The target is a PrcB C-terminal domain-containing protein from Micromonosporaceae.

Target sequence: MPFRTLFHGDTASSTTAGLFLIRTEDEWVREWEAWMRARRPTPAVPAVDWEAELVVVLTVGTRPASGYQVTIEQLAVRDHQLHVSAWEDRNGGAALDVITHPVHAVAMPLHDLGDDLYLVQRITTSKDD

Starting binder sequence: DEERRRREAEAERQYQQFLGMLELLAENRDNLEPLREAIEEIYEDGELSELLAEFFREFLDMREENRGKPNATFTVSPYDEELDEYYSITYIRR

Predicted starting complex, target first:
């Protein structure tokens, strides 16, 4: 299904590896402010139309350097499952020895996912070809 | 590069097995015991990799350990070193 990127980078403070959903402005602002608390100037919270969209966040946890990136390639919803296919790669260019937390956050069309939900992901590492 | 293409074919086959198991999981949401039996049959028939069999066994164990708990959230995430892939299922009950 189509989706649009809200943030794609190695955000700052800390994230626990995972795949999760955000359905309200309050949740989104909380996450965004936590991600961006060390940024100056602090970036504005990306706009989301909560009547038409929900946010999917994929994080891969802590990495020891810059240059790591996680990228959502495909989203699909079926039978109370959200399927996410993604790549994690490491750029071959110069990298800084700083702690990073790669994140890809996207807005997707709103779906009724129900109370019992499976978030399913496949992450392929390395895209050296 | 024949080795690279072999690895890619193996990774694709494993991914199709993963998707097939996810369909069975969806069909058996209310009672997972048939899925436990299916895992063993499909594995014994050579249609499910060892990594995926272990993965779904662990996932079903975690579902049972969290039965009856409100707001249960858990993740199972094996990594396939040979194919440079990892899979994850997160179960969320609200």
């Amino acid at each position: 299904m189509p989706f649009r990127t809200l943030f794609h980078g190695d955000t700052a403070s800390s994230t626990t590896a995972g795949l999760f959903l955000i359905r309200t402005e309050d949740e989104w602002v909380r996450e965004w402010e936590a991600w961006m608390r060390a940024r100056r100037p602090t970036p504005a919270v990306p706009a989301v139309d909560w009547e038409a969209e929900l946010v999917v966040v994929l994080t891969v946890g802590t990495r020891p350097a810059s240059g790591y990136q996680v990228t959502i390639e495909q989203l699909a919803v079926r039978d109370h499952q959200l399927h996410v296919s993604a790549w994690e790669d490491r750029n071959g260019g110069a990298a800084l020895d700083v702690i990073t937390h790669p994140v890809h956050a996207v807005a997707m069309p709103l779906h009724d996912l129900g109370d019992d939900l499976y978030l399913v992901q496949r992450i392929t590492t390395s895209k050296d070809d | 590069d024949e080795e690279r293409r072999r690895r890619e074919a193996e990774a694709e086959r494993q991914y199709q097995q993963f998707l097939g198991m996810l369909e069975l999981l969806a069909e058996n949401r209310d009672n997972l015991e048939p899925l436990r039996e299916a895992i063993e049959e499909i594995y014994e028939d050579g249609e499910l990799s060892e990594l995926l069999a272990e993965f779904f066994r662990e996932f079903l164990d975690m579902r049972e350990e969290n039965r009856g708990k409100p707001n249960a959230t858990f993740t199972v995430s094996p990594y396939d070193e040979e194919l440079d892939e990892y899979y994850s299922i997160t179960y969320i009950r609200r």

All structures and binding effects described here come from computation, not from measurement.

When Y15H is introduced into the starting binder, the predicted complex is far weaker. Y15, on the binder's first helix, hydrogen-bonds to target S85 and rests against target R122. With the shorter histidine, no reliable binding arrangement emerges. The tyrosine's reach may matter in this setting, though there are no new contacts to test that idea against. The starting design remains the template, the best design so far.

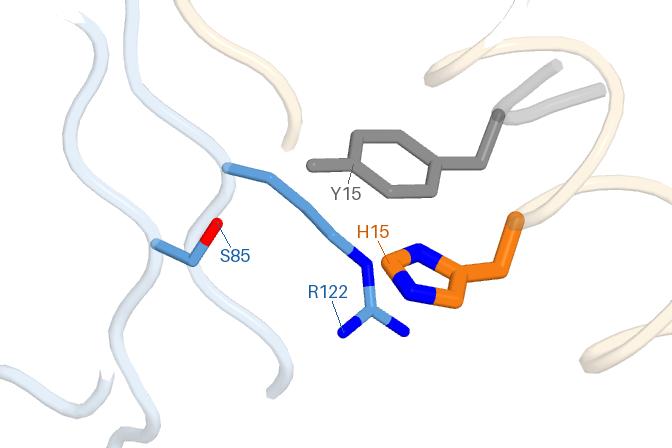
Y15H near target S85 and R122, with the old side chain in gray, the new one in orange and target residues in blue. Throughout, dashed lines are the polar contacts of just the one model drawn; some don't hold up in repeat predictions, and the text doesn't count them.

In the model, S88A renders the binder stickier toward the target. Position 88 lies in the binder's second strand, which pairs with a target strand. Serine and alanine both form backbone hydrogen bonds with target Q121 and lean against it, so the hydroxyl appears dispensable. Binder R93 loses its salt bridge to target D116, and the contacts do not explain the gain. This candidate becomes the template.

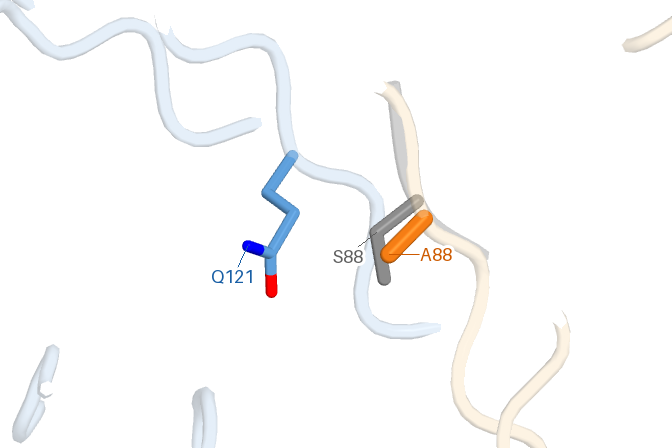
S88A beside target Q121.

The combined effect of D84F, E85F and I92V on predicted binding is strongly negative. In the template, binder D84, in the loop before the pairing strand, hydrogen-bonds to target T125, and E85 forms a salt bridge with target R122. Further along, I92 pairs with target L117 and touches both L117 and L119. The candidate has no dependable placement on the target, and the blame cannot be assigned to any one change. None is kept.

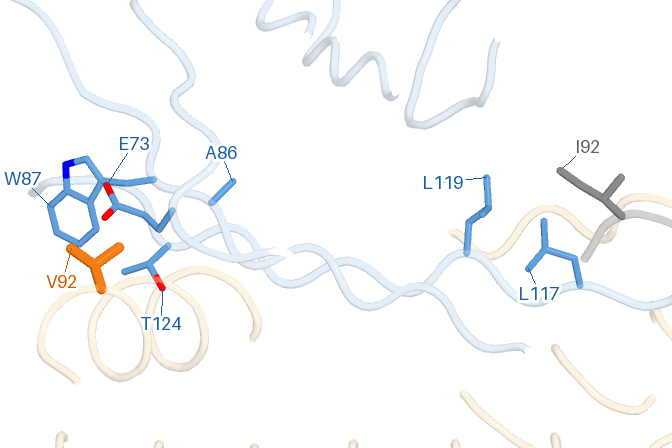
I92V laid onto the template's pose, among target E73, A86, W87, L117, L119 and T124.

When Y15H is introduced again, now alongside A88, the modelled complex is weaker. Y15 lies against target R122, whereas H15 hydrogen-bonds to and nestles against target Y68 and R90. The binder has adopted a different pose, so these new bonds belong to another, less favored arrangement and are not additions to the old one. The template stands.

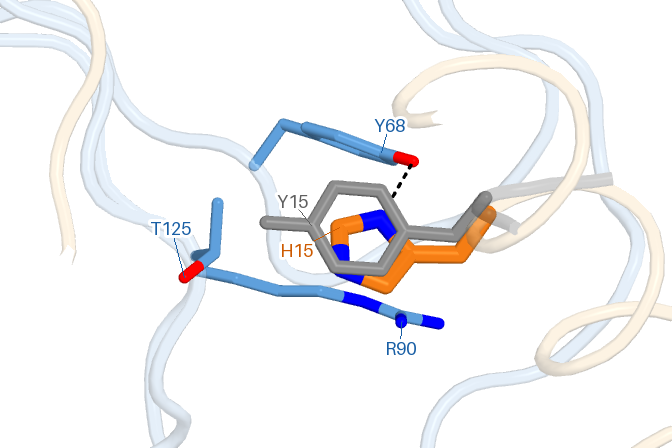
Y15H with the old binder laid onto the new pose, showing target Y68, R90 and T125.

I89W renders the binder much less sticky in the prediction. I89 projects from the pairing strand onto target Y118, and with tryptophan there the model finds no convincing complex. A large, rigid ring system may not fit where the compact isoleucine does. The change is dropped.

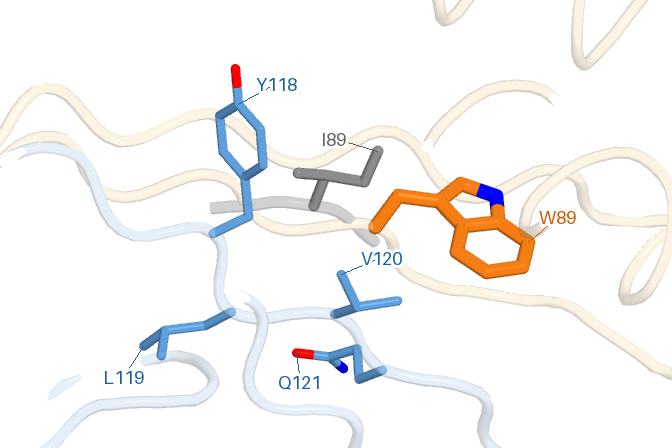
I89W laid onto the template's pose, beside target Y118, L119, V120 and Q121.

The computed effect of T90L on binding is strongly negative. Binder T90 sits in the same strand and pairs with target L119 through its backbone. Leucine has the same backbone groups, yet gives no trustworthy pose, so the contacts with the target do not account for the loss. Threonine stays.

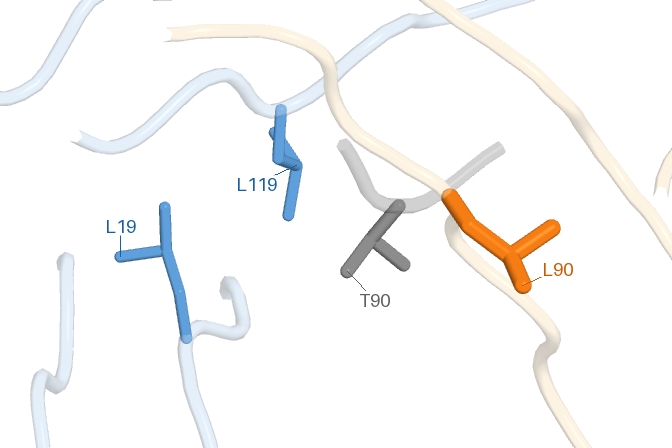
T90L laid onto the template's pose, near target L19 and L119.

When L22M is introduced, the predicted complex is about as tight as before. Both residues, on the binder's first helix, hydrogen-bond through their backbone to target Q81. Leucine touches target V120, while the more flexible methionine settles against target Q81, H83 and Y118. One set of packing contacts seems to substitute for another, and the template keeps leucine.

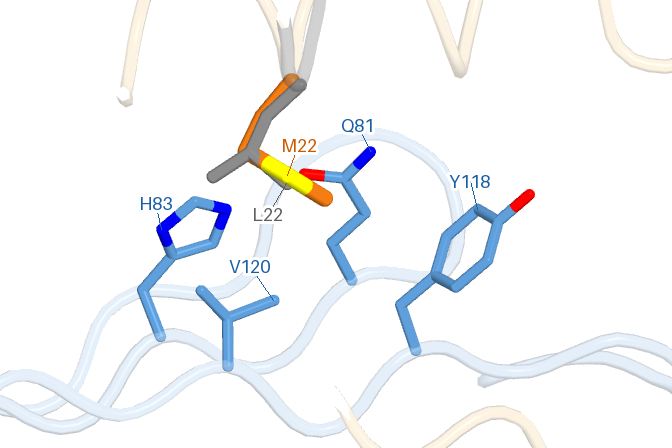
L22M among target Q81, H83, Y118 and V120.

T90I renders the binder far less sticky in the model. Where T90 pairs with target L119, the isoleucine candidate has no reliable placement. Isoleucine branches at the beta carbon like threonine and generally suits strands, so that shape is apparently not enough. The template is unchanged.

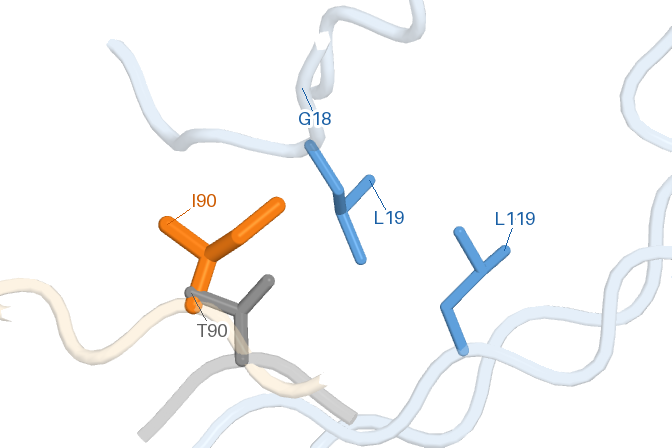
T90I near target G18, L19 and L119.

The predicted effect of E85V on binding is positive. Binder E85, at the start of the pairing strand, forms a salt bridge with target R122 and touches target T124. Valine gives up the charge and packs against both. Elsewhere, binder I89 gains contact with target V120, and binder R93 recovers its salt bridge to target D116. A strand-favoring, nonpolar residue lying along the arginine may be worth more than a charge pair that competes with water. This candidate is the new template.

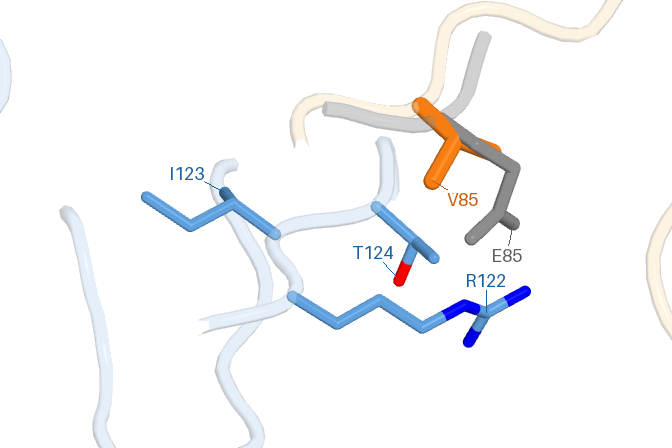
E85V beside target R122, I123 and T124.

When V85N is introduced, the computed complex is weaker. Valine sits snugly on target R122 and T124, but asparagine only grazes them and I123. Binder A26 also loses contact with target D79, and binder I89 with target V120. A polar residue less suited to strands probably seats this end poorly, and valine is retained.

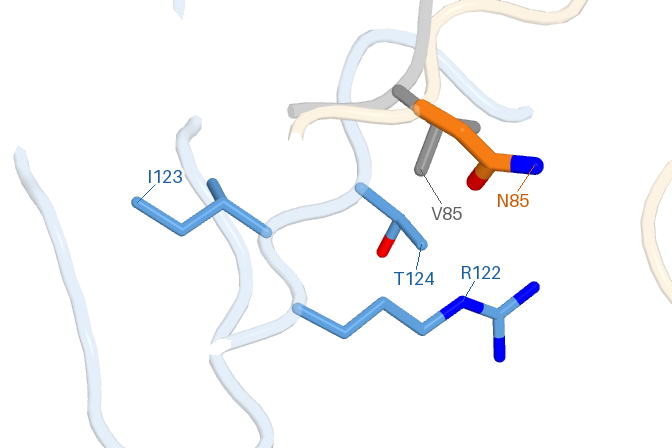
V85N beside target R122, I123 and T124.

V85T also renders the binder less sticky in the prediction. Threonine keeps the contact with target R122 but not with T124, and binder R29 loses a hydrogen bond to the backbone of target D116. Threonine is nearly valine's shape, with a hydroxyl replacing a methyl, so the comparison suggests that nonpolar surface matters here. Valine stays.

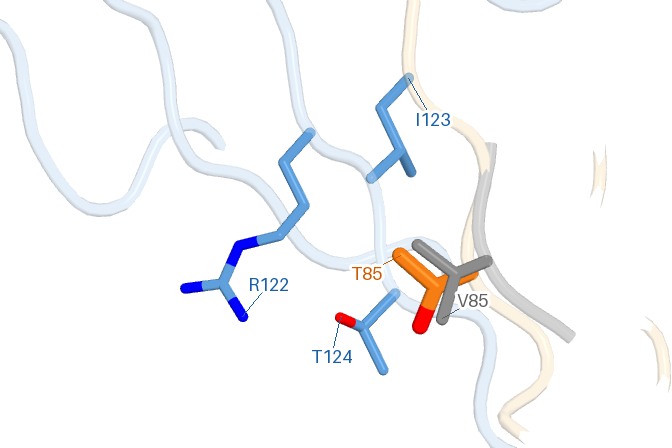
V85T beside target R122, I123 and T124.

The modelled effect of A26W on binding is strongly negative. A26, on the binder's first helix, touches target D79, and tryptophan extends to target H80 as well. Binder Y86 gains contact with target I123, but binder R29 loses its hold on target H80 and D116, and V85 comes away from target R122. The large ring seems to displace useful contacts, so it is not kept.

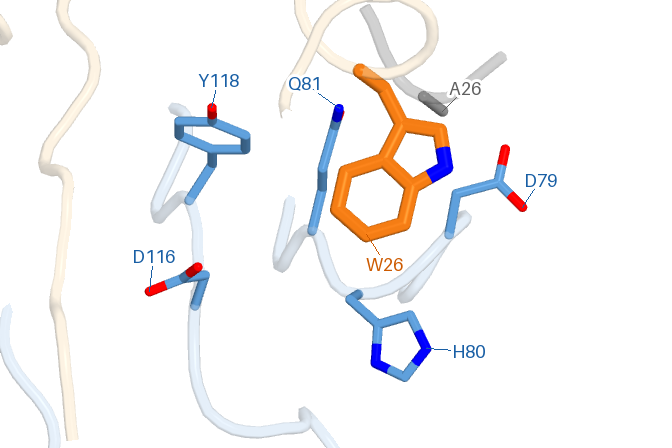
A26W near target D79, H80, Q81, D116 and Y118.

When R63L is introduced, the predicted complex is tighter. R63, on the binder's third helix, hydrogen-bonds to target Y118, whereas leucine packs against it. Binder R29 also comes to rest on Y118, although its bond to target D116 is lost, as is the contact of binder A26 with target D79. The tyrosine ring may be better served by nonpolar company than by a long, charged partner. This candidate becomes the template.

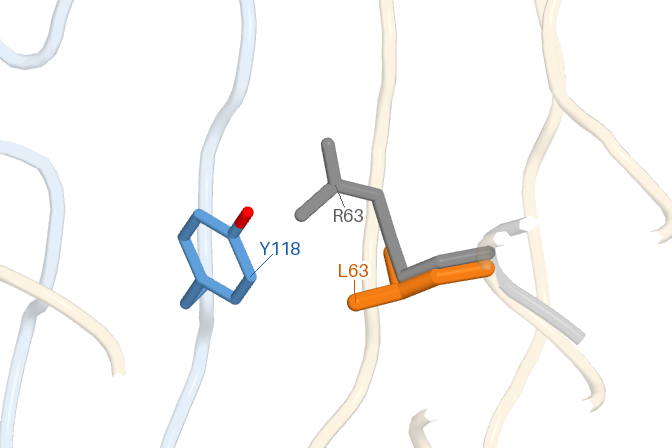
R63L beside target Y118.

In the model, F18W renders the binder about as sticky as it was. Either ring reaches from the binder's first helix to target V120. The larger one adds no new partner, and binder Y15 loses its hydrogen bond to target S85. Extra bulk seems tolerated but unrewarded, and phenylalanine remains.

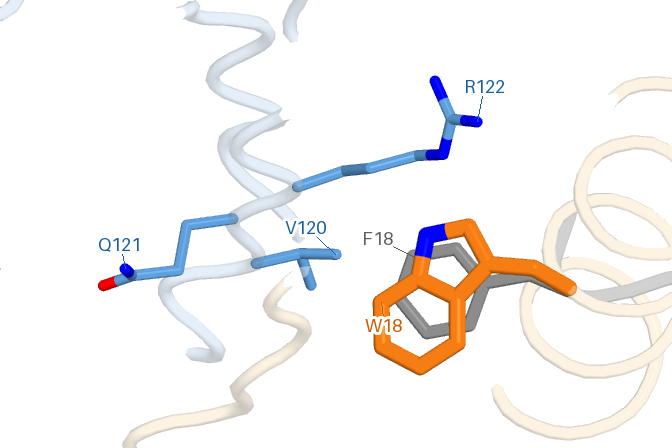
F18W near target V120, Q121 and R122.

The joint effect of E3A, Y15H and Y86S on predicted binding is positive. Position 3, early in the binder's first helix, has no lasting target contact as either residue. H15 stays against target R122 but lacks the tyrosine's bond to target S85, while binder S86 keeps the backbone pairing with target I123. Binder R29 loses a hydrogen bond to target H80. These contacts do not explain the gain, and no single change can take the credit. Y15H was unfavorable alone in earlier templates, so its effect may depend on the rest of the sequence. All three changes enter the template.

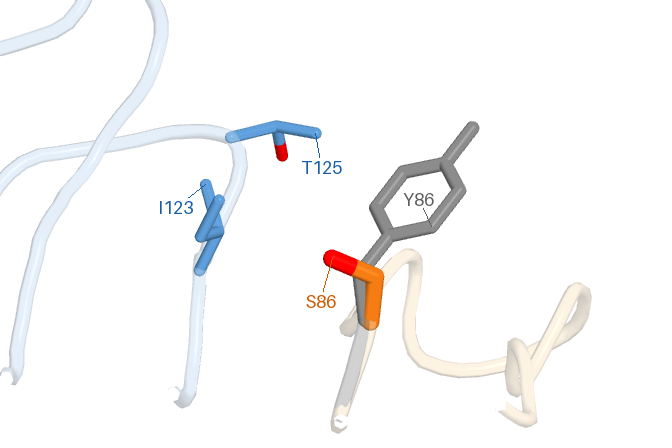
Y86S beside target I123 and T125.

When T90V is introduced, the computed complex is far weaker. The template's T90 pairs with target L119, and the valine candidate yields no credible pose. Valine is close to threonine in size, so bulk alone is an unlikely cause. Leucine, isoleucine and valine all lack the hydroxyl, which suggests that it matters, although no bond from it to the target is seen. Threonine is kept.

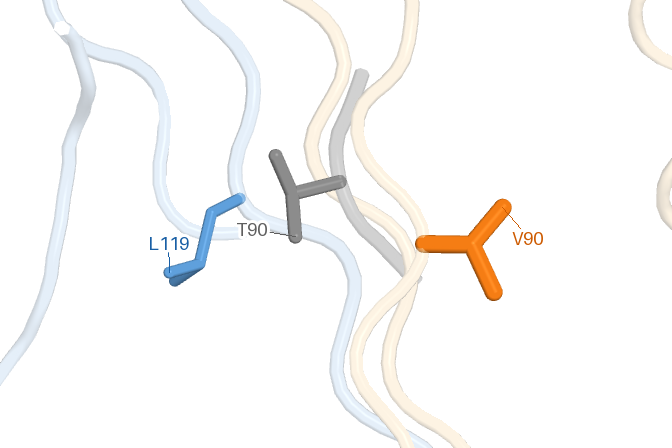
T90V laid onto the template's pose, beside target L119.

The best design overall carries E3A, Y15H, R63L, E85V, Y86S and S88A. It is predicted to bind far better than the starting design, with a confidently modelled interface.

Final binder sequence: DEARRRREAEAERQHQQFLGMLELLAENRDNLEPLREAIEEIYEDGELSELLAEFFREFLDMLEENRGKPNATFTVSPYDEELDVSYAITYIRR

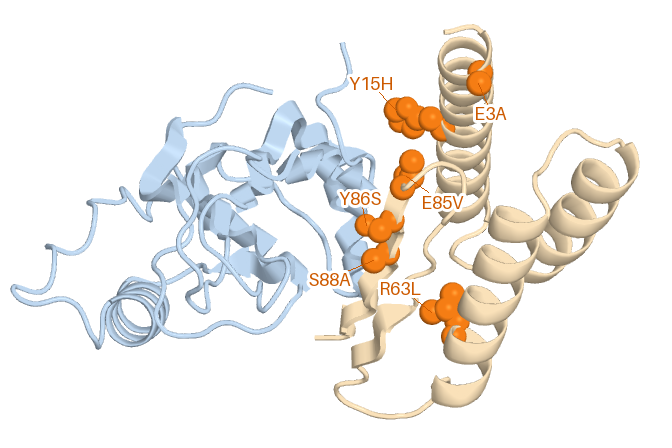
The whole final complex, with the target in pale blue, the binder in pale orange and side chains that differ from the start as orange spheres.

The predictions favor a binder that lays a strand along the target's own, with binder S86, A88, T90, I92 and R94 pairing through the backbone with target I123, Q121, L119, L117 and D115. Along that strand they prefer nonpolar valine at 85 against target R122 and T124, small alanine at 88, isoleucine over tryptophan at 89, and threonine at 90. Binder D84 and Y91 add hydrogen bonds to target T125 and D116.

Beside the strand, the models favor mostly nonpolar cover for target Y118 and V120, supplied by binder F18, L22, L25, F59, I89 and Y91, with leucine preferred to arginine at 63. Binder H15, F18 and Y87 lie against target R122. Tryptophan at 18 and methionine at 22 are tolerated without predicted benefit. The predictions argue against tryptophan at 26 or 89, polar replacements for V85, purely aliphatic replacements for T90, and the combination of D84F, E85F and I92V. Histidine at 15 is favored only as part of the set of changes with which it entered the template.